# Side-chain changes in a minibinder against N-alpha-acetyltransferase 40

The target is N-alpha-acetyltransferase 40 from Vibrio.

Target sequence: MTDIMETPEHGVSWQIASEANYAEQLTRNNMARYYQSRGWRWDSARYHATWNETENVEVWHKGERVGIIRIALISKEAFETNEEQTYLFVHDLQLDLSQQGLGIGRACIEWVRHRAAQQGIKQVRLRVFSENRAQALYRRMGFRVASEQDGLVEMALNLA

Starting binder, the first template: NITLKVTKKMVREVFEALIELSEEQQKEVLKENFTTQLSDKLLKKIIKVLKKKEATNKNLKELYEYMHFDYGYPLSDKSLKDLLEVIKKEKKK

The predicted pose of the binder on its target:
């Protein structure tokens, strides 16, 4: 179940996404240069197939839709011990370019931290292209690099 | 929330199915299934792991980690099952 929470410090609110079209177009536009530099093609069918596998939350600021957060829980067996670990994966965090740099990104990460804590989850993970400036924000919020392959970085935030 | 599972058993099944293919077939299947986002560098690393032929915990971990780097779509048992179907189709060729 997805909760809606407003963060007064930033004037940001959260709303369950009822359809994927806005989010897909925003993501495609924001990621276009990273895809082009890698020779990647946008895969709309794959995007929509994963939509039902995530909790999808629209980001609103001062009455305007400005972004999307898509998250899922991952339960993974460790190869060495067979112990199962569950973490919250940020599948997608996208903001309208006109709204970047206004502290909304921090508010989104704070929302994700609270969402994880509410579920008793002690780790959040995400992926970011190595040249993406968002890494600086994630690092300031406590994320650290967990692994890196071929220009794509997976970062992890451990919660108390 | 939906919880996506990743089991060692499923990674092993993919490993064991892949090592039954020729190197050329392995490349075809992996590029077809991950082609938009699997670099030549990662593909070479995957092929090197498959040449070891043994489904040790280390080899399974390496295979998983190299395939896992697909932006916005982490590997899960569901995606690994999809890959097994692509492998089955390739065997029929």
């Amino acid at each position: 179940m997805t909760d809606i929470m407003e963060t007064p410090e930033h004037g940001v609110s959260w709303q369950i996404a009822s359809e994927a079209n806005y989010a897909e177009q925003l993501t495609r536009n924001n990621m276009a240069r990273y895809y082009q530099s890698r020779g990647w093609r946008w895969d709309s069918a794959r995007y929509h197939a994963t939509w039902n596998e995530t909790e999808n939350v629209e980001v609103w600021h001062k009455g305007e839709r400005v972004g999307i957060i898509r998250i899922a829980l991952i339960s993974k067996e460790a190869f060495e011990t067979n112990e199962e670990q569950t973490y919250l994966f940020v599948h997608d965090l996208q903001l309208d370019l006109s709204q970047q740099g206004l502290g909304i990104g921090r508010a989104c990460i704070e929302w994700v931290r609270h969402r994880a804590a509410q579920q008793g989850i002690k780790q959040v993970r995400l992926r970011v292209f190595s040249e993406n400036r968002a890494q600086a924000l994630y690092r300031r919020m406590g994320f650290r690099v967990a692994s890196e392959q071929d220009g794509l970085v997976e970062m992890a935030l451990n919660l108390a | 929330n939906i919880t996506l599972k990743v089991t060692k058993k499923m990674v092993r099944e993919v490993f064991e199915a892949l090592i039954e293919l020729s190197e050329e077939q392995q490349k075809e299947v992996l590029k077809e299934n991950f082609t938009t986002q699997l670099s030549d560098k990662l593909l070479k690393k995957i092929i090197k792991v498959l040449k070891k032929k043994e489904a040790t915990n280390k080899n399974l971990k390496e295979l998983y980690e190299y395939m896992h780097f697909d932006y916005g779509y982490p590997l899960s048992d569901k995606s690994l099952k999809d890959l097994l179907e692509v492998i089955k189709k390739e065997k029929k060729k």

All structures and outcomes here come from computer prediction rather than measurement, and real binding may differ.

Mutant 1. With T3I/G72K in place, the modelled binder appears to match the template. Binder position 3, in the first strand, rests against target L73 as either threonine or isoleucine. The binder's loop residue G72 only grazes target H91 and R127, whereas lysine forms a salt bridge with target D92 and a backbone hydrogen bond to H91. Binder Y71 also comes to lie against target R127. These additions bring no net gain, perhaps because pairing the charges only repays the cost of stripping water from them. The template is unchanged.

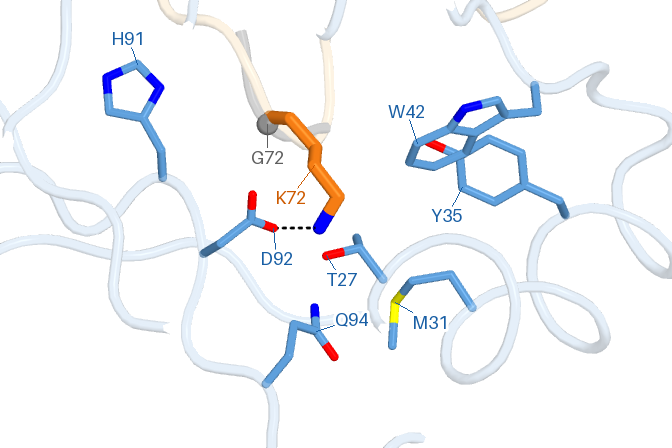
G72K near target H91 and D92, with the old side chain in gray, the new one in orange and target residues in blue. Only one of the repeated predictions is pictured each time, with dashes for its possible hydrogen bonds; the discussion ignores those that don't recur across predictions.

Mutant 2. The L4Q mutant is predicted to bind about as well as the template. Binder L4, in the first strand, touches target E53 and I74 while its backbone pairs with those of target L73 and S75. Glutamine keeps the pairing and the I74 contact, reaches target A72, and hydrogen-bonds to target H91 and the backbone of E53. The polar bonds may make up for the lost hydrophobic surface. Leucine stays.

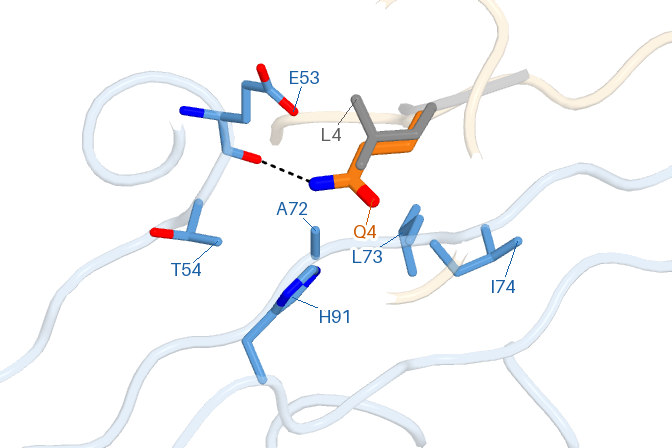
L4Q among target E53, A72, L73, I74 and H91.

Mutant 3. Swapping in T7S is expected to leave an equally good binder. Binder T7, in the loop after the first strand, leans on target E77. Serine, smaller by a methyl group, hardly reaches it, while elsewhere binder Q37 picks up target Y35. The methyl group seems to contribute little, and the change is not kept.

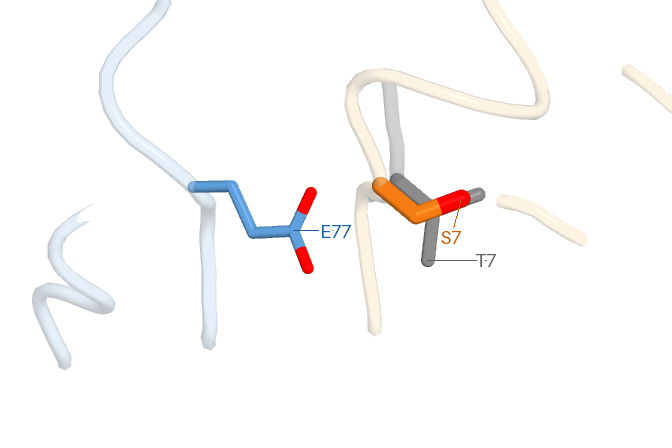
T7S beside target E77.

Mutant 4. The L4E/Y71S mutant's predicted grip on the target is looser than the template's. Glutamate at binder position 4 preserves the strand pairing but puts a negative charge near target E53. Since the similarly sized, uncharged glutamine is tolerated, repulsion is a plausible cause. In the binder's fourth helix, Y71 lies against target W40, F129 and L152 and makes a backbone hydrogen bond to target R46. Serine gives up all of this and merely brushes target R127. Either change, or both, could be responsible, and neither is carried forward.

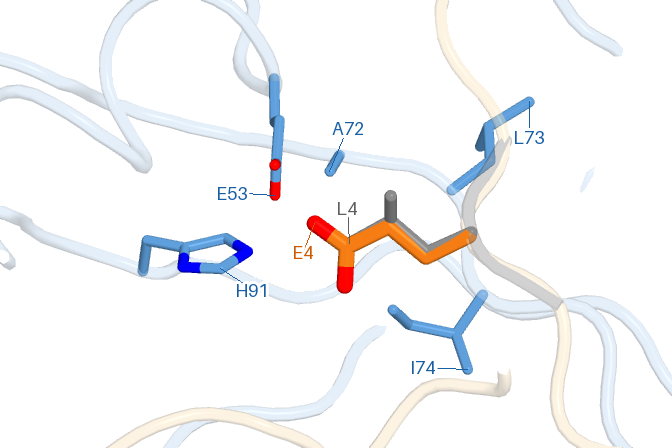
L4E with target E53, L73 and I74.

Mutant 5. The computed effect of T36L/Y71W on binding is neutral. The binder's loop residue T36 skims target W40, R41 and R46, and leucine finds no lasting partner. Tryptophan at binder position 71 retains target W40, F129 and L152, and adds packing and a hydrogen bond with target Y35. Against this, the backbone bond to target R46 disappears, and binder L42 loses target D150. One large aromatic side chain can apparently stand in for another here. The template stands.

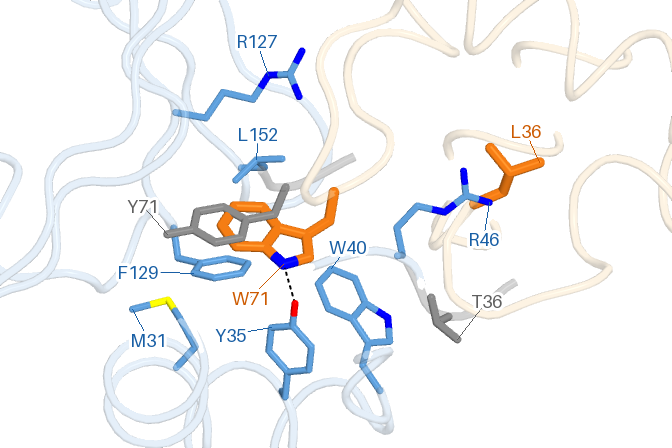
Y71W and T36L with target Y35, W40, R46, F129 and L152.

Mutant 6. V11I/D70W, compared with the template, is predicted to preserve affinity. Valine and isoleucine both meet target F79 from position 11 of the binder's first helix. In its fourth helix, D70 makes a salt bridge with target R46 and a backbone hydrogen bond to target R127, whereas tryptophan holds no consistent contact. Binder K78 also loses its salt bridge with target E53, and binder N1 gains a hydrogen bond to target R115. The even result suggests that the two salt bridges are worth little on balance. Both changes are set aside.

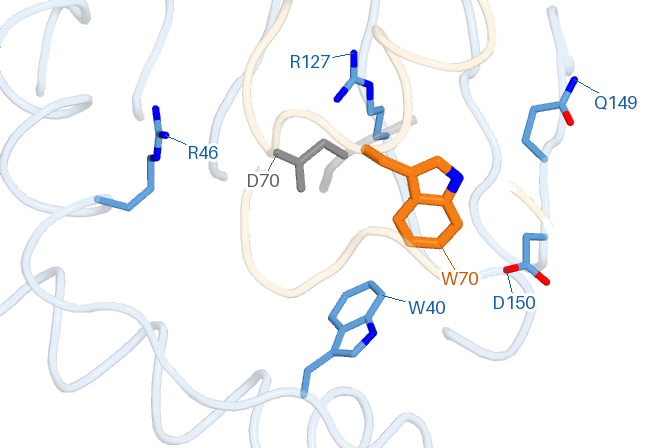
D70W with target W40, R46, R127, Q149 and D150.

Mutant 7. With T3I/K78R in place, the binder appears to equal the template in predicted binding. Isoleucine at binder position 3 again sits on target L73. In the binder's fifth helix, arginine keeps the salt bridge that K78 makes with target E53 and also packs against that residue. Each new side chain does much the same job as the old, which may explain the tie, and the template remains.

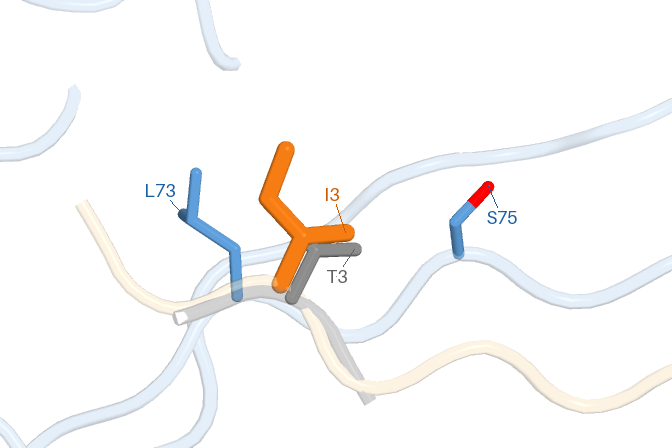
T3I beside target L73 and S75.

Mutant 8. The N1M/T3V mutant probably binds the target better than the template, according to the prediction. At the binder's amino terminus, N1 has only glancing contact with target E55, R115 and Q119. Methionine settles against target I71, A72, L73, L88, R115 and Q119, a largely nonpolar patch that suits a long, flexible, hydrophobic side chain. Valine at binder position 3 replaces threonine's hydroxyl with a methyl group and stays on target L73. The new contacts point to methionine, but neither change is tested alone, so the gain belongs to the pair. This mutant becomes the template.

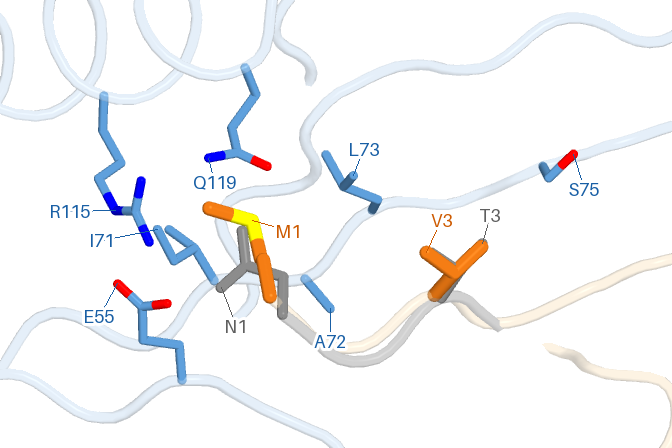
N1M and T3V with target I71, A72, L73, R115 and Q119.

Mutant 9. Swapping in G72N is expected to leave binding as strong as before. In the current template, the backbone of binder G72 hydrogen-bonds to target H91. Asparagine keeps this bond, which needs no particular side chain, and adds nothing through its amide. Glycine stays in the loop.

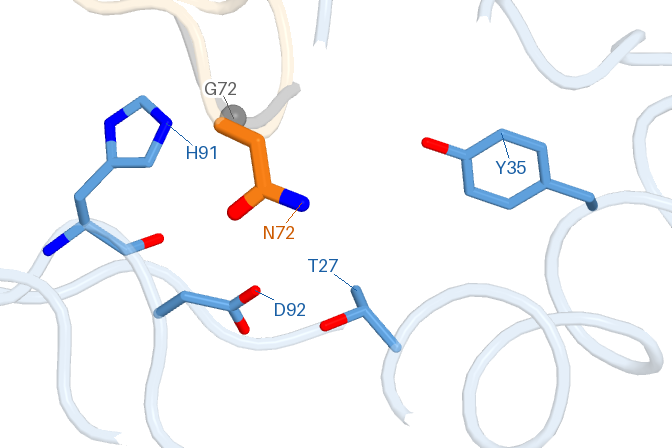
G72N near target T27, Y35, H91 and D92.

Mutant 10. The H68S mutant's modelled grip on the target is tighter than the template's. Binder H68, in the fourth helix, hydrogen-bonds to target E154 through its side chain and to target R127 through its backbone. Serine drops E154 and bonds to R127 through both. Its neighbors shift as well. Binder Y71 leaves target Y35 and W40 for packing and a backbone hydrogen bond with target R46, and a backbone bond to target R127 passes from binder D70 to G72. The smaller polar side chain may let this stretch sit more comfortably against the two arginines. H68S joins N1M/T3V in the template.

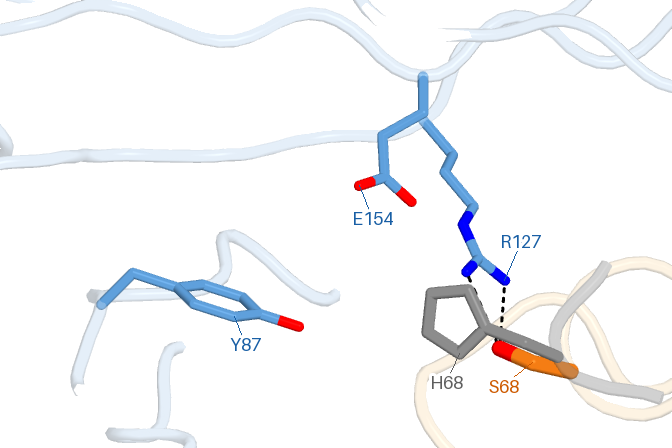
H68S with target Y87, R127 and E154.

Mutant 11. The predicted effect of K45L on binding is neutral. Binder K45, in the third helix, donates a hydrogen bond to target Q149. Leucine's side chain cannot do so and scarcely reaches that residue. The bond seems dispensable, as is common where water can replace the partner. The change is not adopted.

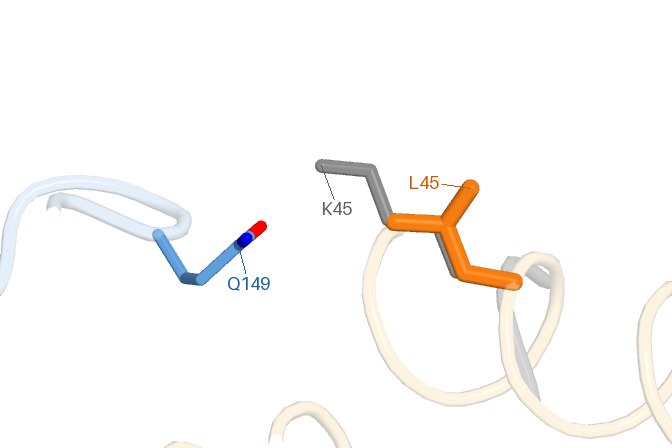
K45L beside target Q149.

Mutant 12. T36H/Y73Q is predicted to preserve the template's affinity. Both positions lie in binder loops. T36 now hydrogen-bonds to target D43, and histidine trades this for hydrogen bonds to target Y35 and R46, lying against both and against target W40. Glutamine keeps binder Y73's contacts with target F89 and H91 and adds a hydrogen bond to H91. Meanwhile binder L42 parts from target Q149, and binder G72 loses its backbone bond to target R127. Gains and losses may cancel, and the template is unchanged.

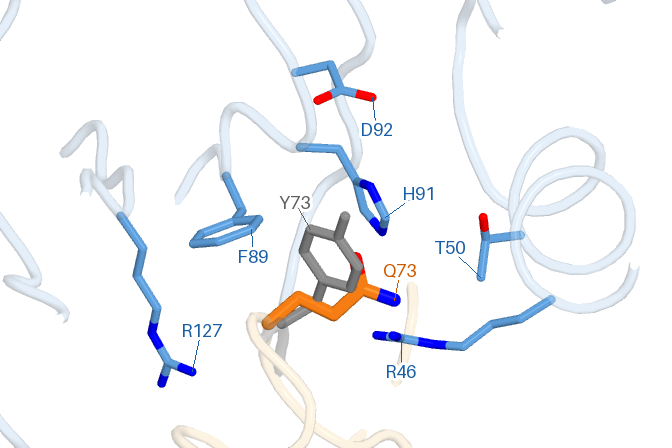
Y73Q with target R46, T50, F89 and H91.

Mutant 13. With E65S in place, the modelled binder appears level with the template. Binder E65, in the fourth helix, is just within reach of target S147 and Q149, and serine grazes only Q149. Again binder L42 loses target Q149 and binder G72 loses its bond to target R127, which suggests that neither contact is essential. Glutamate stays.

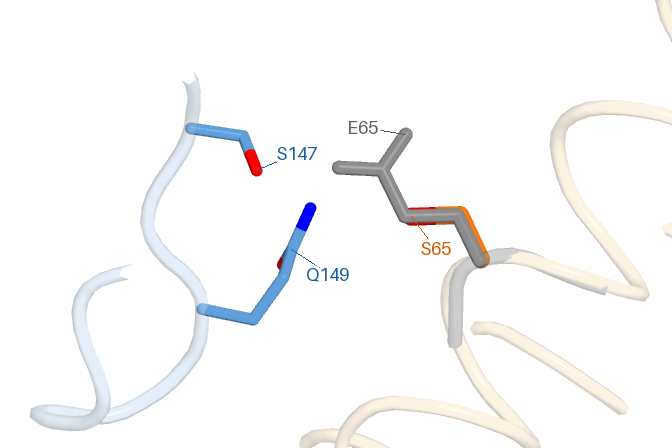
E65S near target S147 and Q149.

Mutant 14. The N57D mutant is computed to bind about as well as the template. Binder N57, in the fourth helix, rests on target F79 and hydrogen-bonds to its backbone. Aspartate, which lacks the amide's donor group, loses the bond but keeps the packing. Covering F79 may therefore matter more here than bonding to it. The template keeps asparagine.

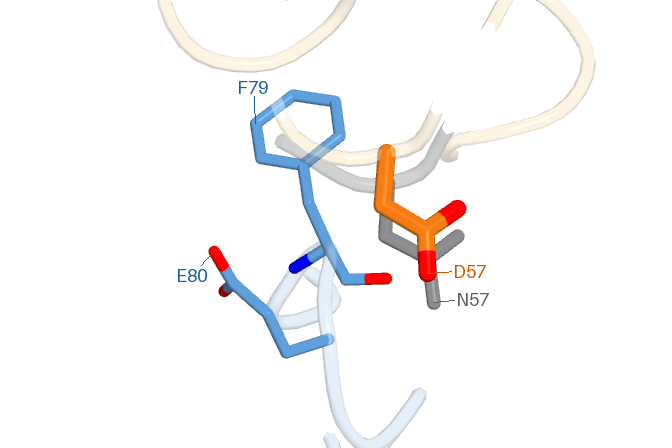
N57D beside target F79 and E80.

Mutant 15. Swapping in I2R/Q37F is expected to give a binder as good as the template. Binder I2, in the amino-terminal loop, touches target E53 and T54. Arginine keeps E53 and the backbone pairing with target L73, but exchanges T54 for a hydrogen bond to the backbone of target N52. In another binder loop, phenylalanine extends Q37's contact with target W40 to target Y35 and R46. The contacts do not show why this broader packing yields nothing. Neither change is kept.

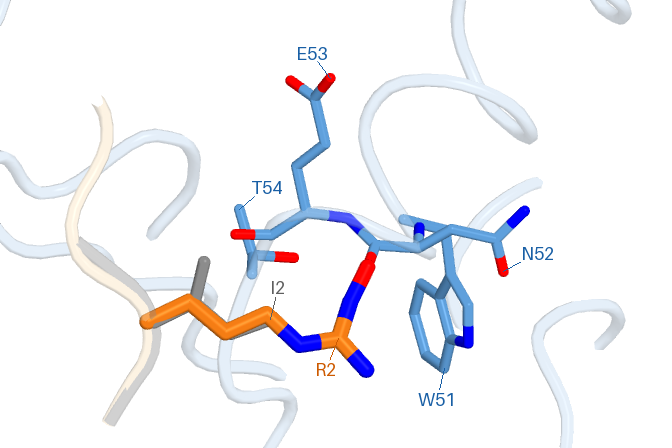
I2R with target W51, N52, E53 and T54.

Mutant 16. The D70A mutant's predicted grip on the target is tighter than the template's. In this template binder D70, in the fourth helix, has only a faint contact with target R46, as does alanine, so direct contacts do not explain the gain. Elsewhere, binder F34 gains a backbone hydrogen bond to target R46, and binder T36 settles on target R41 and bonds to its backbone. Binder K41, L42 and G72 lose contacts with target D150, Q149 and R127, respectively. Replacing a poorly paired charge with a small, helix-friendly side chain may help the surrounding segments fit. D70W removes the same charge without benefit, but it is far bulkier and is tested alongside V11I, on a template where D70 still forms a salt bridge. D70A is kept.

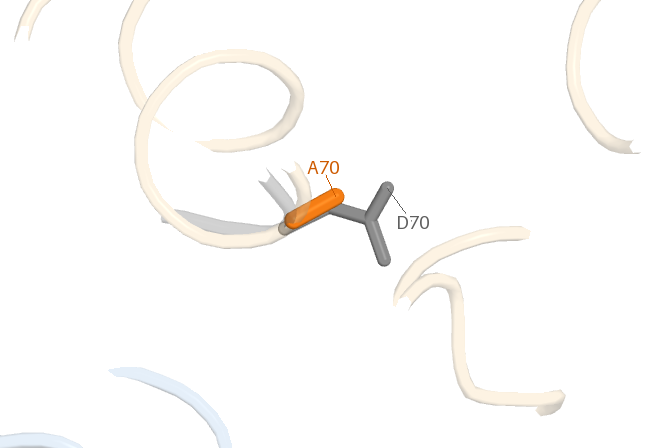
D70A, with no target residue near enough to be drawn.

The best design overall is mutant 16, which carries N1M/T3V/H68S/D70A. It is predicted to bind far better than the starting binder, and its interface is modelled with confidence.

Final sequence: MIVLKVTKKMVREVFEALIELSEEQQKEVLKENFTTQLSDKLLKKIIKVLKKKEATNKNLKELYEYMSFAYGYPLSDKSLKDLLEVIKKEKKK

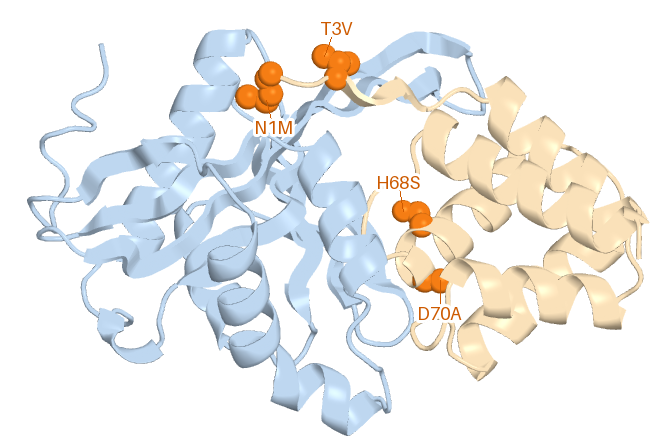
The final complex, with the target in pale blue, the binder in pale orange and the side chains changed by N1M/T3V/H68S/D70A as orange spheres.

For this target, the predictions favor a binder whose positions 2, 4 and 6 pair their backbone with the target strand at L73, S75 and E77. Hydrophobic side chains suit the start of that segment, with binder M1 on the patch around target I71, L73 and L88, together with binder V3 on L73. Binder position 4 accepts leucine or uncharged glutamine. Binder K8, V11, N57, L60, K61 and Y64 surround target F79, although this cluster is only lightly tested.

Along the binder's fourth helix, the predictions favor a small hydrogen-bonding residue at 68, facing target R127, and a small uncharged one at 70. Nearby rings supply the packing: binder F69 against target R127, Q149 and L152, binder Y71 against target R46 and T50, and binder Y73 and P74 against target F89, with glutamine also tolerated at 73. The combination to avoid is an acid at binder position 4, next to target E53, together with loss of the aromatic side chain at 71. Mutants that add side-chain contacts at binder positions 36, 37, 72 or 78 show no predicted advantage, so extra contacts alone are a poor guide to what this target favors.